The difficulty with this site is that it is greasy and positively charged at once. The target is a nuclear transport factor 2 family protein from Bacteroidota, and the face in question offers L118, P120, L123, L124, L125, M130 and V131 for packing, with R84, R115 and K134 set around them. A binder has to bury the first group without leaving the second unanswered. No assay was run: every structure and every outcome below comes from a structure prediction model.

Target sequence: MLLERFYSALARHDWATMGALYAQDARFSDPVFPGLHAAQVKAMWKMLLEGGTDLRLAFKVLEEGPTHGVCTWEAFYTFGSTGRKVHNTIRSEFELRDGLIVRQRDRFNLWRWTRQALGPTGLLLGWTPMVHGKVRTMAAKRLAKAMQG

The starting binder is an antibody Fv. H: marks its heavy chain and L: its light chain; residues without a prefix belong to the target. Numbering runs sequentially along each chain, not by an antibody scheme.

Starting design, heavy and light chains: VH: QVQLVQSGGEVKKPGASVKVSCKASGYTGILLAISWVRQAPGQGLEWMGWITSLFQKAKYAQKVQGRVSMTIDTHTSTANMELRSLRSDDTAVYYCAKISDDPDDPDATITMDVWGQGTTVTVSS VL: DVVMTQSPLSLPVTLGQPASISCRSSQSLVNSGGVNTLSWFQQRPGQSPRRLIYKASTRASGVPDRFSGSGSGTDFTLKISRVEAEDVGVYYCMQTLQAPYTFGGGTKVEIK

Structure prediction before any mutation:
Amino acid sequence: MLLERFYSALARHDWATMGALYAQDARFSDPVFPGLHAAQVKAMWKMLLEGGTDLRLAFKVLEEGPTHGVCTWEAFYTFGSTGRKVHNTIRSEFELRDGLIVRQRDRFNLWRWTRQALGPTGLLLGWTPMVHGKVRTMAAKRLAKAMQG
Amino acid sequence: QVQLVQSGGEVKKPGASVKVSCKASGYTGILLAISWVRQAPGQGLEWMGWITSLFQKAKYAQKVQGRVSMTIDTHTSTANMELRSLRSDDTAVYYCAKISDDPDDPDATITMDVWGQGTTVTVSS
Amino acid sequence: DVVMTQSPLSLPVTLGQPASISCRSSQSLVNSGGVNTLSWFQQRPGQSPRRLIYKASTRASGVPDRFSGSGSGTDFTLKISRVEAEDVGVYYCMQTLQAPYTFGGGTKVEIK
């Protein structure tokens, strides 16, 4: 199954195998990266997984057909900027074509994430659109920098 | 074992400004958040505001809004509070206190775990 | 603004006897997660405040077990089971449900 291959590769930190599962016209979104095209999403996975990440995950494929897939998964990692432990719960919805991902929409609670990853700042302000915007801007800048090499 | 060490006491005239510093000794992270609380002579405690190092965001009590500025220097782990246009009723001991959460506590709330020694500011003509 | 009312304002106690301090808020301090956003602080003479209790009943690290907090919603109590000489000082409750964060007026504990 495509989703099983994708999340098993993620669990091994194998961004090359993950990248090979995206169509050239693929689109990705989540609460931190609200719109990425194929080259960007491949670069994002490489950026997140290289450099000694301690990411662990558990996943459950809820459905998969020739054009659609749904998976829930939990990610456990140390957020490198702050050193704080994160336990994130994500729902991923996929559109598939010819055994490739053409769209992926990941959903999770961004406020919960900021409370875990950003400590007191997340507790005090993590519910605000301002903090959500700053997190997205910082993430976009990091990705742009990673792609310049 | 973080300690908050504040700058020394000051005597000021009405209309002047004061800047109180608060160094988080033994703190090495980038997630410092500091609350400022003052205590007028013989009175209780009054919250003035808080400042977070990440994104440099502050919230001020309405009573001092427009006269106060709070910052944190993450390189030195030092918070600064500046109060402008001083009045005699600003005479108080000014405390900084570290805002904490417990990363292992899913029910964490805002509280203040470590307090500085206090800085006496006297405003007199 | 959430108003915090403490009683008594002054509490003379005999060494070794219990002490009890009341704190009432003008509105419930229970947050959306069902947790009371109430802390207790001790200020010994000439010293800065020290946290004793947070979340209404959780004792802070290093605080003797003779201190306990109880209550929920709008009514809270700090108890000292056996008062010692070092417990002299002023005790404050504080709410952090919403800004501005507010303190009670304080309760001065003295040895009689």

In the starting model, H:W50, H:F55, H:I99 and H:I110 packed on the greasy helices, while H:D101 formed a salt bridge with R84.

### Mutant 1: H:L54D

H:L54 sits in CDR-H2, where its side chain packed on L118 and T121. The mutation swapped that greasy chain for a shorter, charged one.

Predicted affinity was lower, so the starting design stayed the running best. The model gave no reliable placement for D54, so there are no new contacts to read. A likely reason is that a charged aspartate is a poor substitute for leucine against L118.

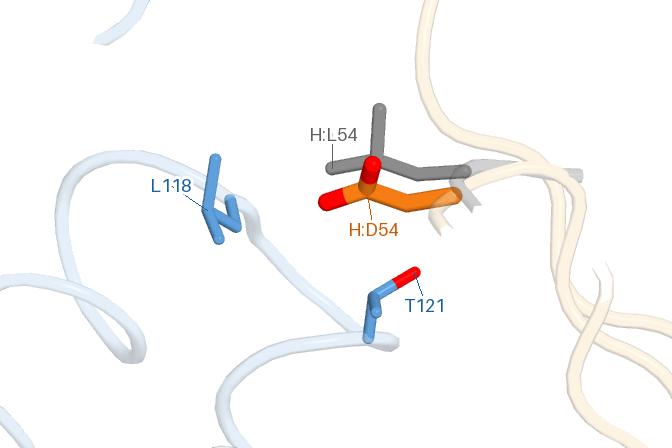
H:L54D laid onto the earlier design's pose, with L118 and T121; the old side chain is gray, the new one orange and the target's residues blue. In every panel, a dashed line is a polar contact in that particular model; the text counts only contacts that most of the models share.

### Mutant 2: H:L31D

H:L31, in CDR-H1, packed on T82, R84 and L118. This mutation also put an aspartate in place of a leucine.

The mutant was predicted to bind more tightly than the running best and replaced it. D31 left the old contacts and packed on P120 and T121, with its side chain hydrogen bonding to both T121 itself and the T121 backbone. H:L54 lost its packing on L118. The gain probably came from those hydrogen bonds, which leucine's side chain cannot make.

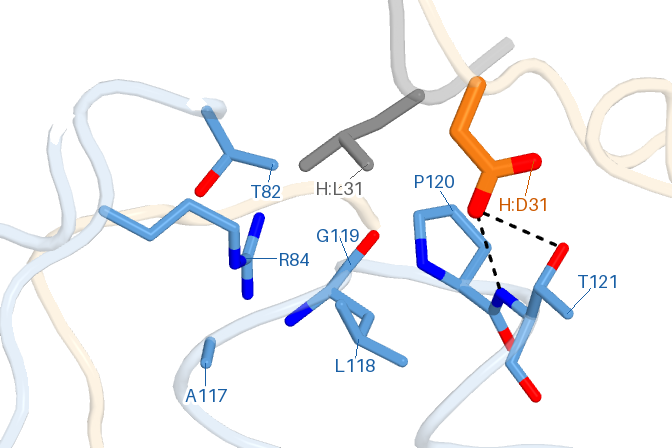
H:L31D, with T82, R84, L118, P120 and T121 among the target residues drawn.

### Mutant 3: H:A33L, H:K57I and H:D107W

H:A33 (CDR-H1) packed on P120. H:K57 (CDR-H2) lay along L125 and M130. H:D107 (CDR-H3) made only marginal contact with R112. All three mutations brought in bulkier or greasier side chains.

Together they were predicted to diminish binding, and the running best was kept. L33 reached L124 as well as P120, I57 held the same two contacts as the lysine, and W107 packed on R115. Elsewhere, H:I30 gained S81 and H:L54 regained L118, but H:T52 lost T121, H:F55 lost V131 and H:I99 lost L124. Those losses may have outweighed the gains; nothing here says which mutation was to blame.

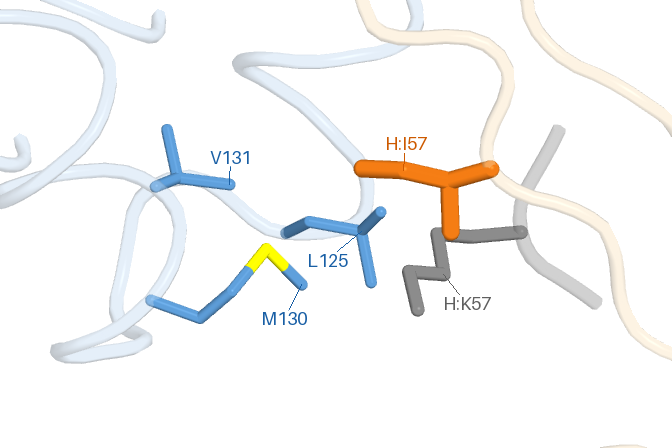
H:K57I, with L125, M130 and V131.

### Mutant 4: H:D31E and H:I99D

H:D31 held T121 through its hydrogen bonds and packed on P120 and T121. H:I99, in CDR-H3, packed on L124. One mutation lengthened an acid by a single carbon; the other put an acid where a greasy side chain had been.

Predicted affinity fell sharply, and the running best did not change. The model was unsure where either new side chain went. Burying a charge beside L124 is a plausible cost, but the pair can't be separated.

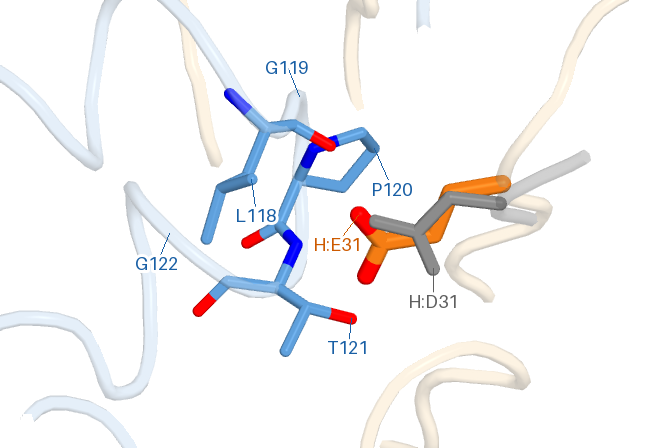
H:D31E laid onto the earlier design's pose, with L118, G119, P120, T121 and G122.

### Mutant 5: H:D31E, H:F55Y and H:D102E

The same change at H:D31 came with two new partners. H:F55 (CDR-H2) packed on T121, V131 and K134, and H:D102 (CDR-H3) only grazed R84. All three mutations were conservative: an added carbon, an added hydroxyl, another added carbon.

Again there was a large predicted loss, and the running best stood. No new contacts could be read with confidence. H:D31E was common to both failures, which makes it a suspect, though it was never tested alone.

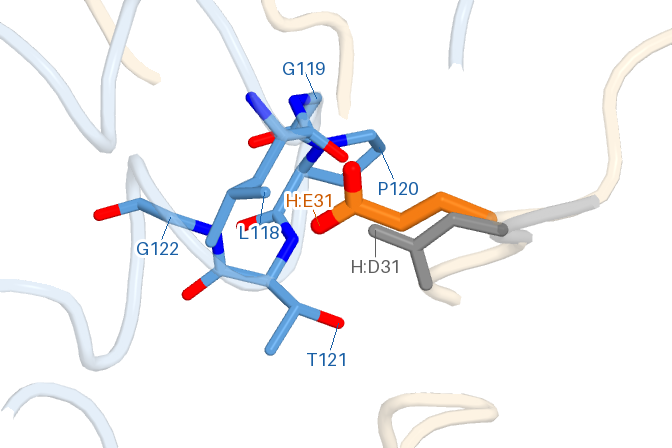
H:D31E laid onto the earlier design's pose, with L118, G119, P120, T121 and G122.

### Mutant 6: H:D102S and H:A108S

Both positions are in CDR-H3. H:D102 grazed R84, and H:A108 came near L123 without really packing. The mutations removed one negative charge and added one small hydroxyl.

This mutant was predicted to bind far more weakly, so it was dropped. Neither serine had a dependable modelled position. With such slight contacts beforehand, the size of the drop is unexplained.

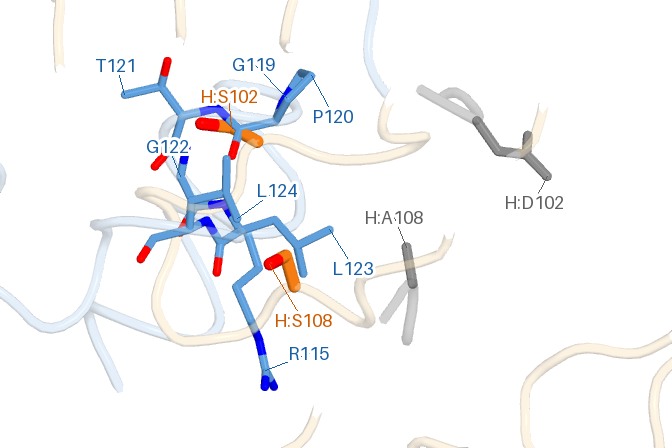
H:D102S and H:A108S laid onto the earlier design's pose, with R115, G119, L123 and L124 among the target residues drawn.

### Mutant 7: H:A33I and L:G33D

H:A33 still packed on P120 alone. L:G33, in CDR-L1, had no lasting contact with the target. The mutations enlarged the first and gave the second a negative charge.

Predicted affinity rose, and this became the running best. I33 packed on both P120 and L124, and L:D33 formed a salt bridge with R115. H:T52 and H:F55 each gained L125 and H:I99 gained P120, while H:W50 lost L125. H:D31 lost P120 and its bond to the T121 backbone. Opposite charges meeting at R115 are a likely contributor, but the two mutations share the credit.

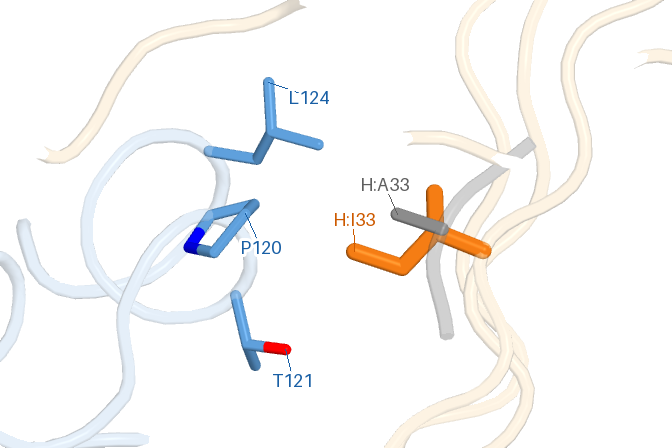
H:A33I, with P120, T121 and L124.

### Mutant 8: H:K57F, H:D102S and L:S32Q

H:K57 packed on L125 and M130. H:D102 now had a hydrogen bond from its backbone to R84. L:S32 (CDR-L1) barely reached R115. The mutations made the first aromatic, the second neutral and the third longer.

The set was predicted to boost binding and was carried forward as the running best. F57 kept L125 but not M130, S102 kept the backbone bond to R84, and L:Q32 now packed on R115. H:T52 lost L125. The extra length of glutamine probably accounts for that new R115 contact, but the gain belongs to all three mutations jointly.

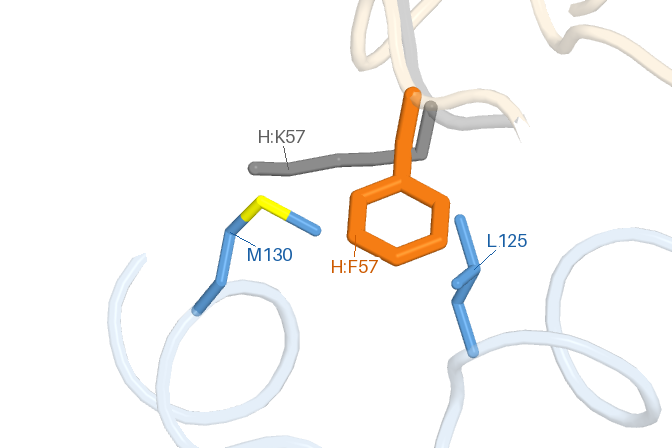
H:K57F, with L125 and M130.

### Mutant 9: H:S100R

H:S100, in CDR-H3, only brushed P120. The mutation replaced a small polar side chain with a long, positive one.

A large predicted loss followed, and the running best was retained. R100 still only brushed P120. The changes were elsewhere: H:D31 lost its packing on T121 and H:F55 lost L125 and M130, against gains of T121 by H:I33 and H:T52 and of L118 by H:L54. Adding positive charge to a loop that faces arginines may have disturbed the fit.

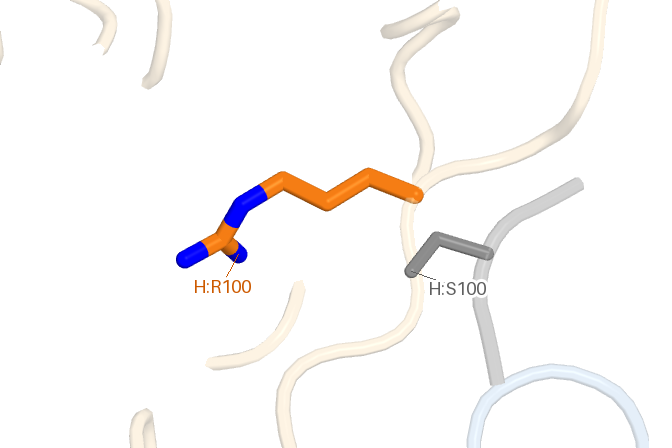
H:S100R, with no target residue close enough to be drawn.

### Mutant 10: L:Y101F

L:Y101, in CDR-L3, sat at the edge of L124. The mutation removed one hydroxyl and nothing else.

The mutant was predicted to bind far more weakly, and the running best remained. F101 met L124 just as lightly. H:D31 regained P120 and the T121 backbone, and H:L54 gained T121, but H:F55 lost L125, M130 and V131. The direct contacts don't show why this hydroxyl should matter so much.

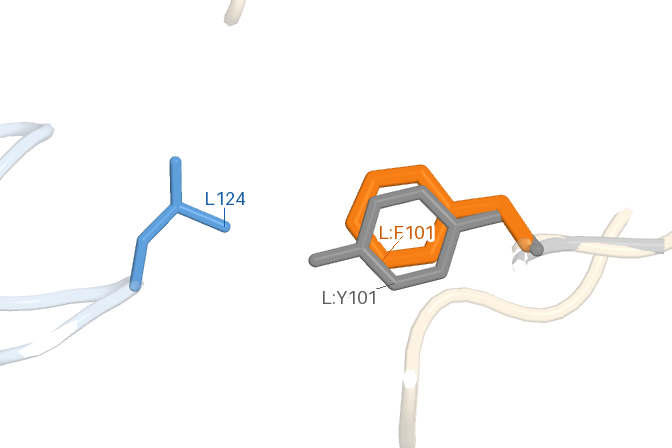
L:Y101F, with the old binder laid onto the new pose, and L124.

### Mutant 11: H:D101K

H:D101 (CDR-H3) packed on P120 and made a backbone hydrogen bond to R84. The mutation reversed its charge.

Predicted affinity was far lower, leaving the running best in place. K101 packed on G119 and P120, but the bond to R84 was gone. H:F55 lost L125 and M130, and H:D31 lost its packing on T121, while H:I33 and H:L54 gained T121. Repulsion between lysine and R84 is the likely reason.

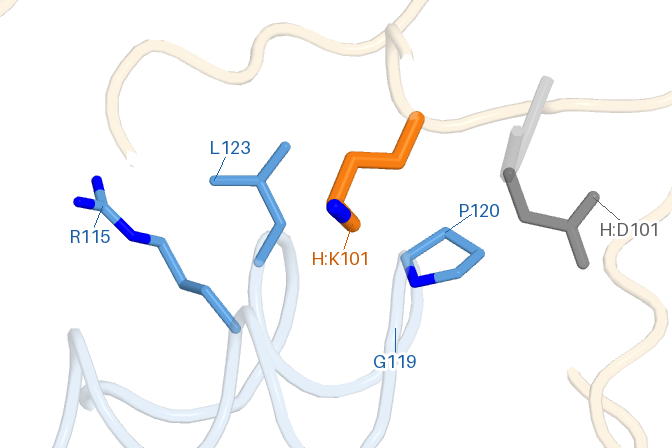
H:D101K, with the old binder laid onto the new pose, and R115, G119, P120 and L123.

### Mutant 12: H:D101K, H:S102D and H:A108G

The lysine came back with two companions. H:S102 made a backbone hydrogen bond to R84, and H:A108 by now packed on R115 and G119. The mutations restored the original aspartate at 102 and trimmed 108 to glycine.

This too was a large predicted loss, and the running best held. The whole pose shifted. K101 packed on P120 and L123, D102 had no lasting contact, and G108 only skimmed L123. Both backbone bonds to R84 were lost, and H:F55 again lost L125 and M130. The lysine's charge is again the likeliest problem, though its partners may have added to it.

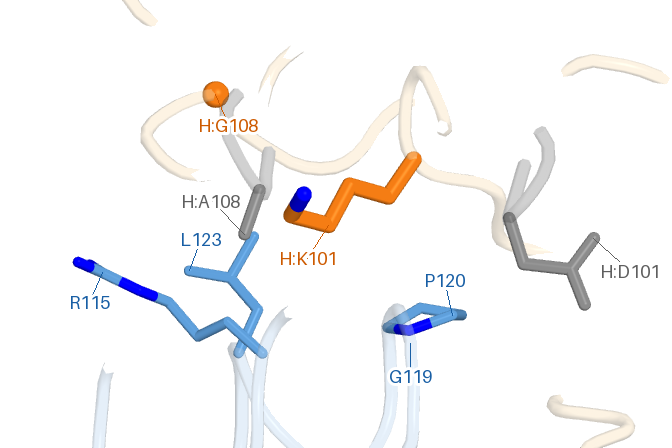
H:D101K and H:A108G, with the old binder laid onto the new pose, and R115, G119, P120 and L123.

### Mutant 13: H:W50G, H:T52L and H:I99V

H:W50 (CDR-H2) packed on L124 and L125, H:T52 just touched L125, and H:I99 packed on P120. The mutations deleted a large aromatic, added a greasy chain and shaved a carbon off another.

Predicted affinity dropped steeply, and the running best was unchanged. The model could not place the new residues reliably. Losing the tryptophan's broad greasy surface is the probable main cost, though it was not tested separately.

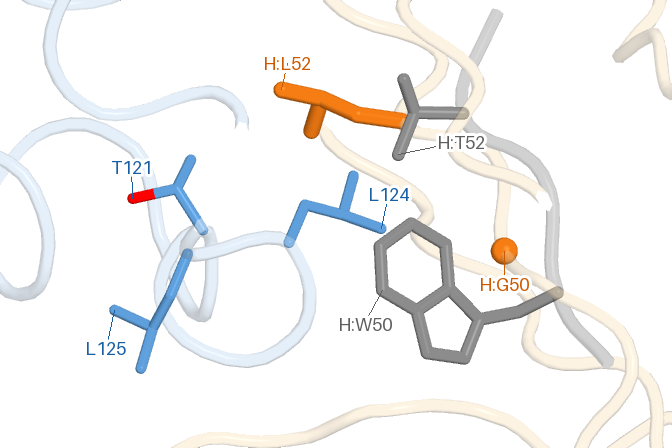
H:W50G and H:T52L, with T121, L124 and L125.

### Mutant 14: H:F57Y, H:D105E and H:T109I

H:F57 packed on L125. H:D105 (CDR-H3) made a backbone hydrogen bond to R84, and H:T109 lightly touched P120 and L123. The mutations added a hydroxyl, a carbon and some grease.

Predicted affinity was essentially unchanged, so the running best was not replaced. Y57 packed on L125 and M130, E105 kept its backbone bond, and I109 touched the same residues as lightly as before. Such similar contacts fit a flat result.

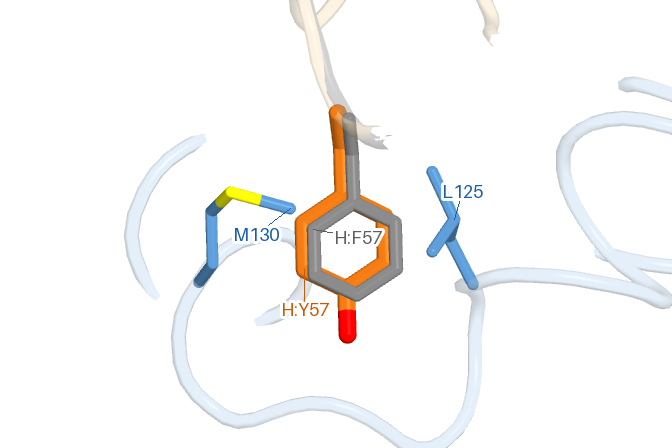
H:F57Y, with L125 and M130.

### Mutant 15: H:P106V

H:P106, in CDR-H3, was at the margin of R84. The mutation exchanged one small greasy residue for another.

The prediction barely moved, and the running best stayed. V106 was just as marginal, while H:A108 traded R115 for L123. With so little contact at 106 before or after, a neutral result is unsurprising.

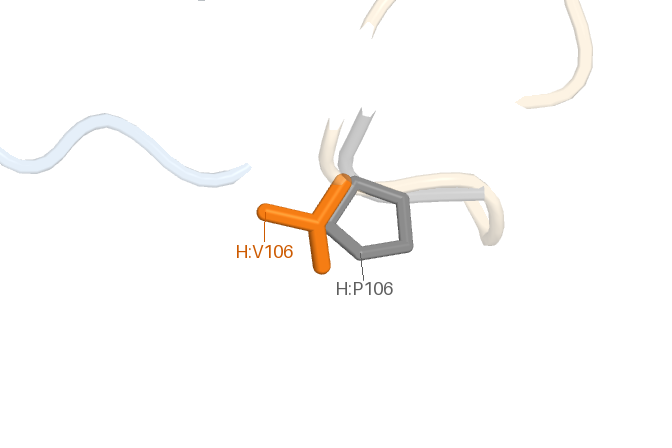
H:P106V, with no target residue close enough to be drawn.

### Where it ended up

The overall best was mutant 8, carrying H:L31D, H:A33I, H:K57F, H:D102S, L:S32Q and L:G33D. It was predicted to bind far more tightly than the starting design.

Final design, heavy and light chains: VH: QVQLVQSGGEVKKPGASVKVSCKASGYTGIDLIISWVRQAPGQGLEWMGWITSLFQFAKYAQKVQGRVSMTIDTHTSTANMELRSLRSDDTAVYYCAKISDSPDDPDATITMDVWGQGTTVTVSS VL: DVVMTQSPLSLPVTLGQPASISCRSSQSLVNQDGVNTLSWFQQRPGQSPRRLIYKASTRASGVPDRFSGSGSGTDFTLKISRVEAEDVGVYYCMQTLQAPYTFGGGTKVEIK

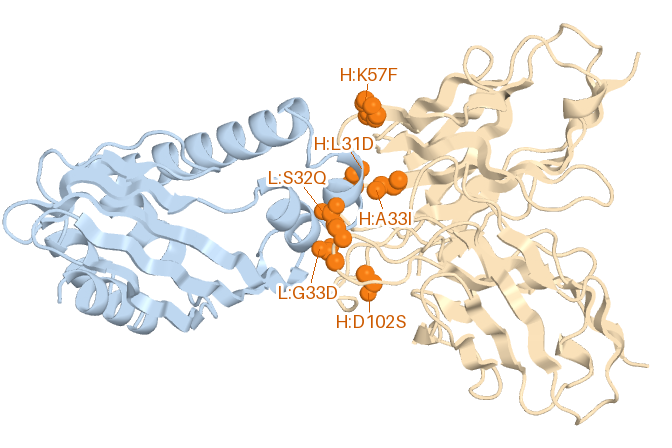
The whole final complex, target pale blue and binder pale orange, with the side chains that differ from the start as orange spheres.

### What this target wants from a binder

The predictions favor a greasy core from the heavy chain. H:W50 and H:I33 cover L124, H:I99 and H:I110 cover P120, and H:F55 spans T121 to K134. Keep these large and nonpolar, with the caveat that changes at 50, 55 and 99 were only tried in groups. At 33, isoleucine appeared in a winning pair and leucine in a losing trio, so shape may matter, but neither was isolated. At 57, phenylalanine and tyrosine both look acceptable.

Polar groups pay off at particular spots. Aspartate at H:31 is the clearest case, since it improved the prediction alone by bonding to T121; glutamate there appeared only in failing combinations. Near R84, keep H:D101 and avoid lysine. The backbones of H:101, H:102 and H:105 all bond to R84, and serine at 102 was tolerated in one set but not in an earlier one. For R115, the light chain's D33 and Q32 look useful, each with shared credit.

Finally, be wary of positive charge in CDR-H3, and don't assume that light contact means freedom to mutate: H:S100R and L:Y101F both scarcely touched the target, yet both were predicted to be costly.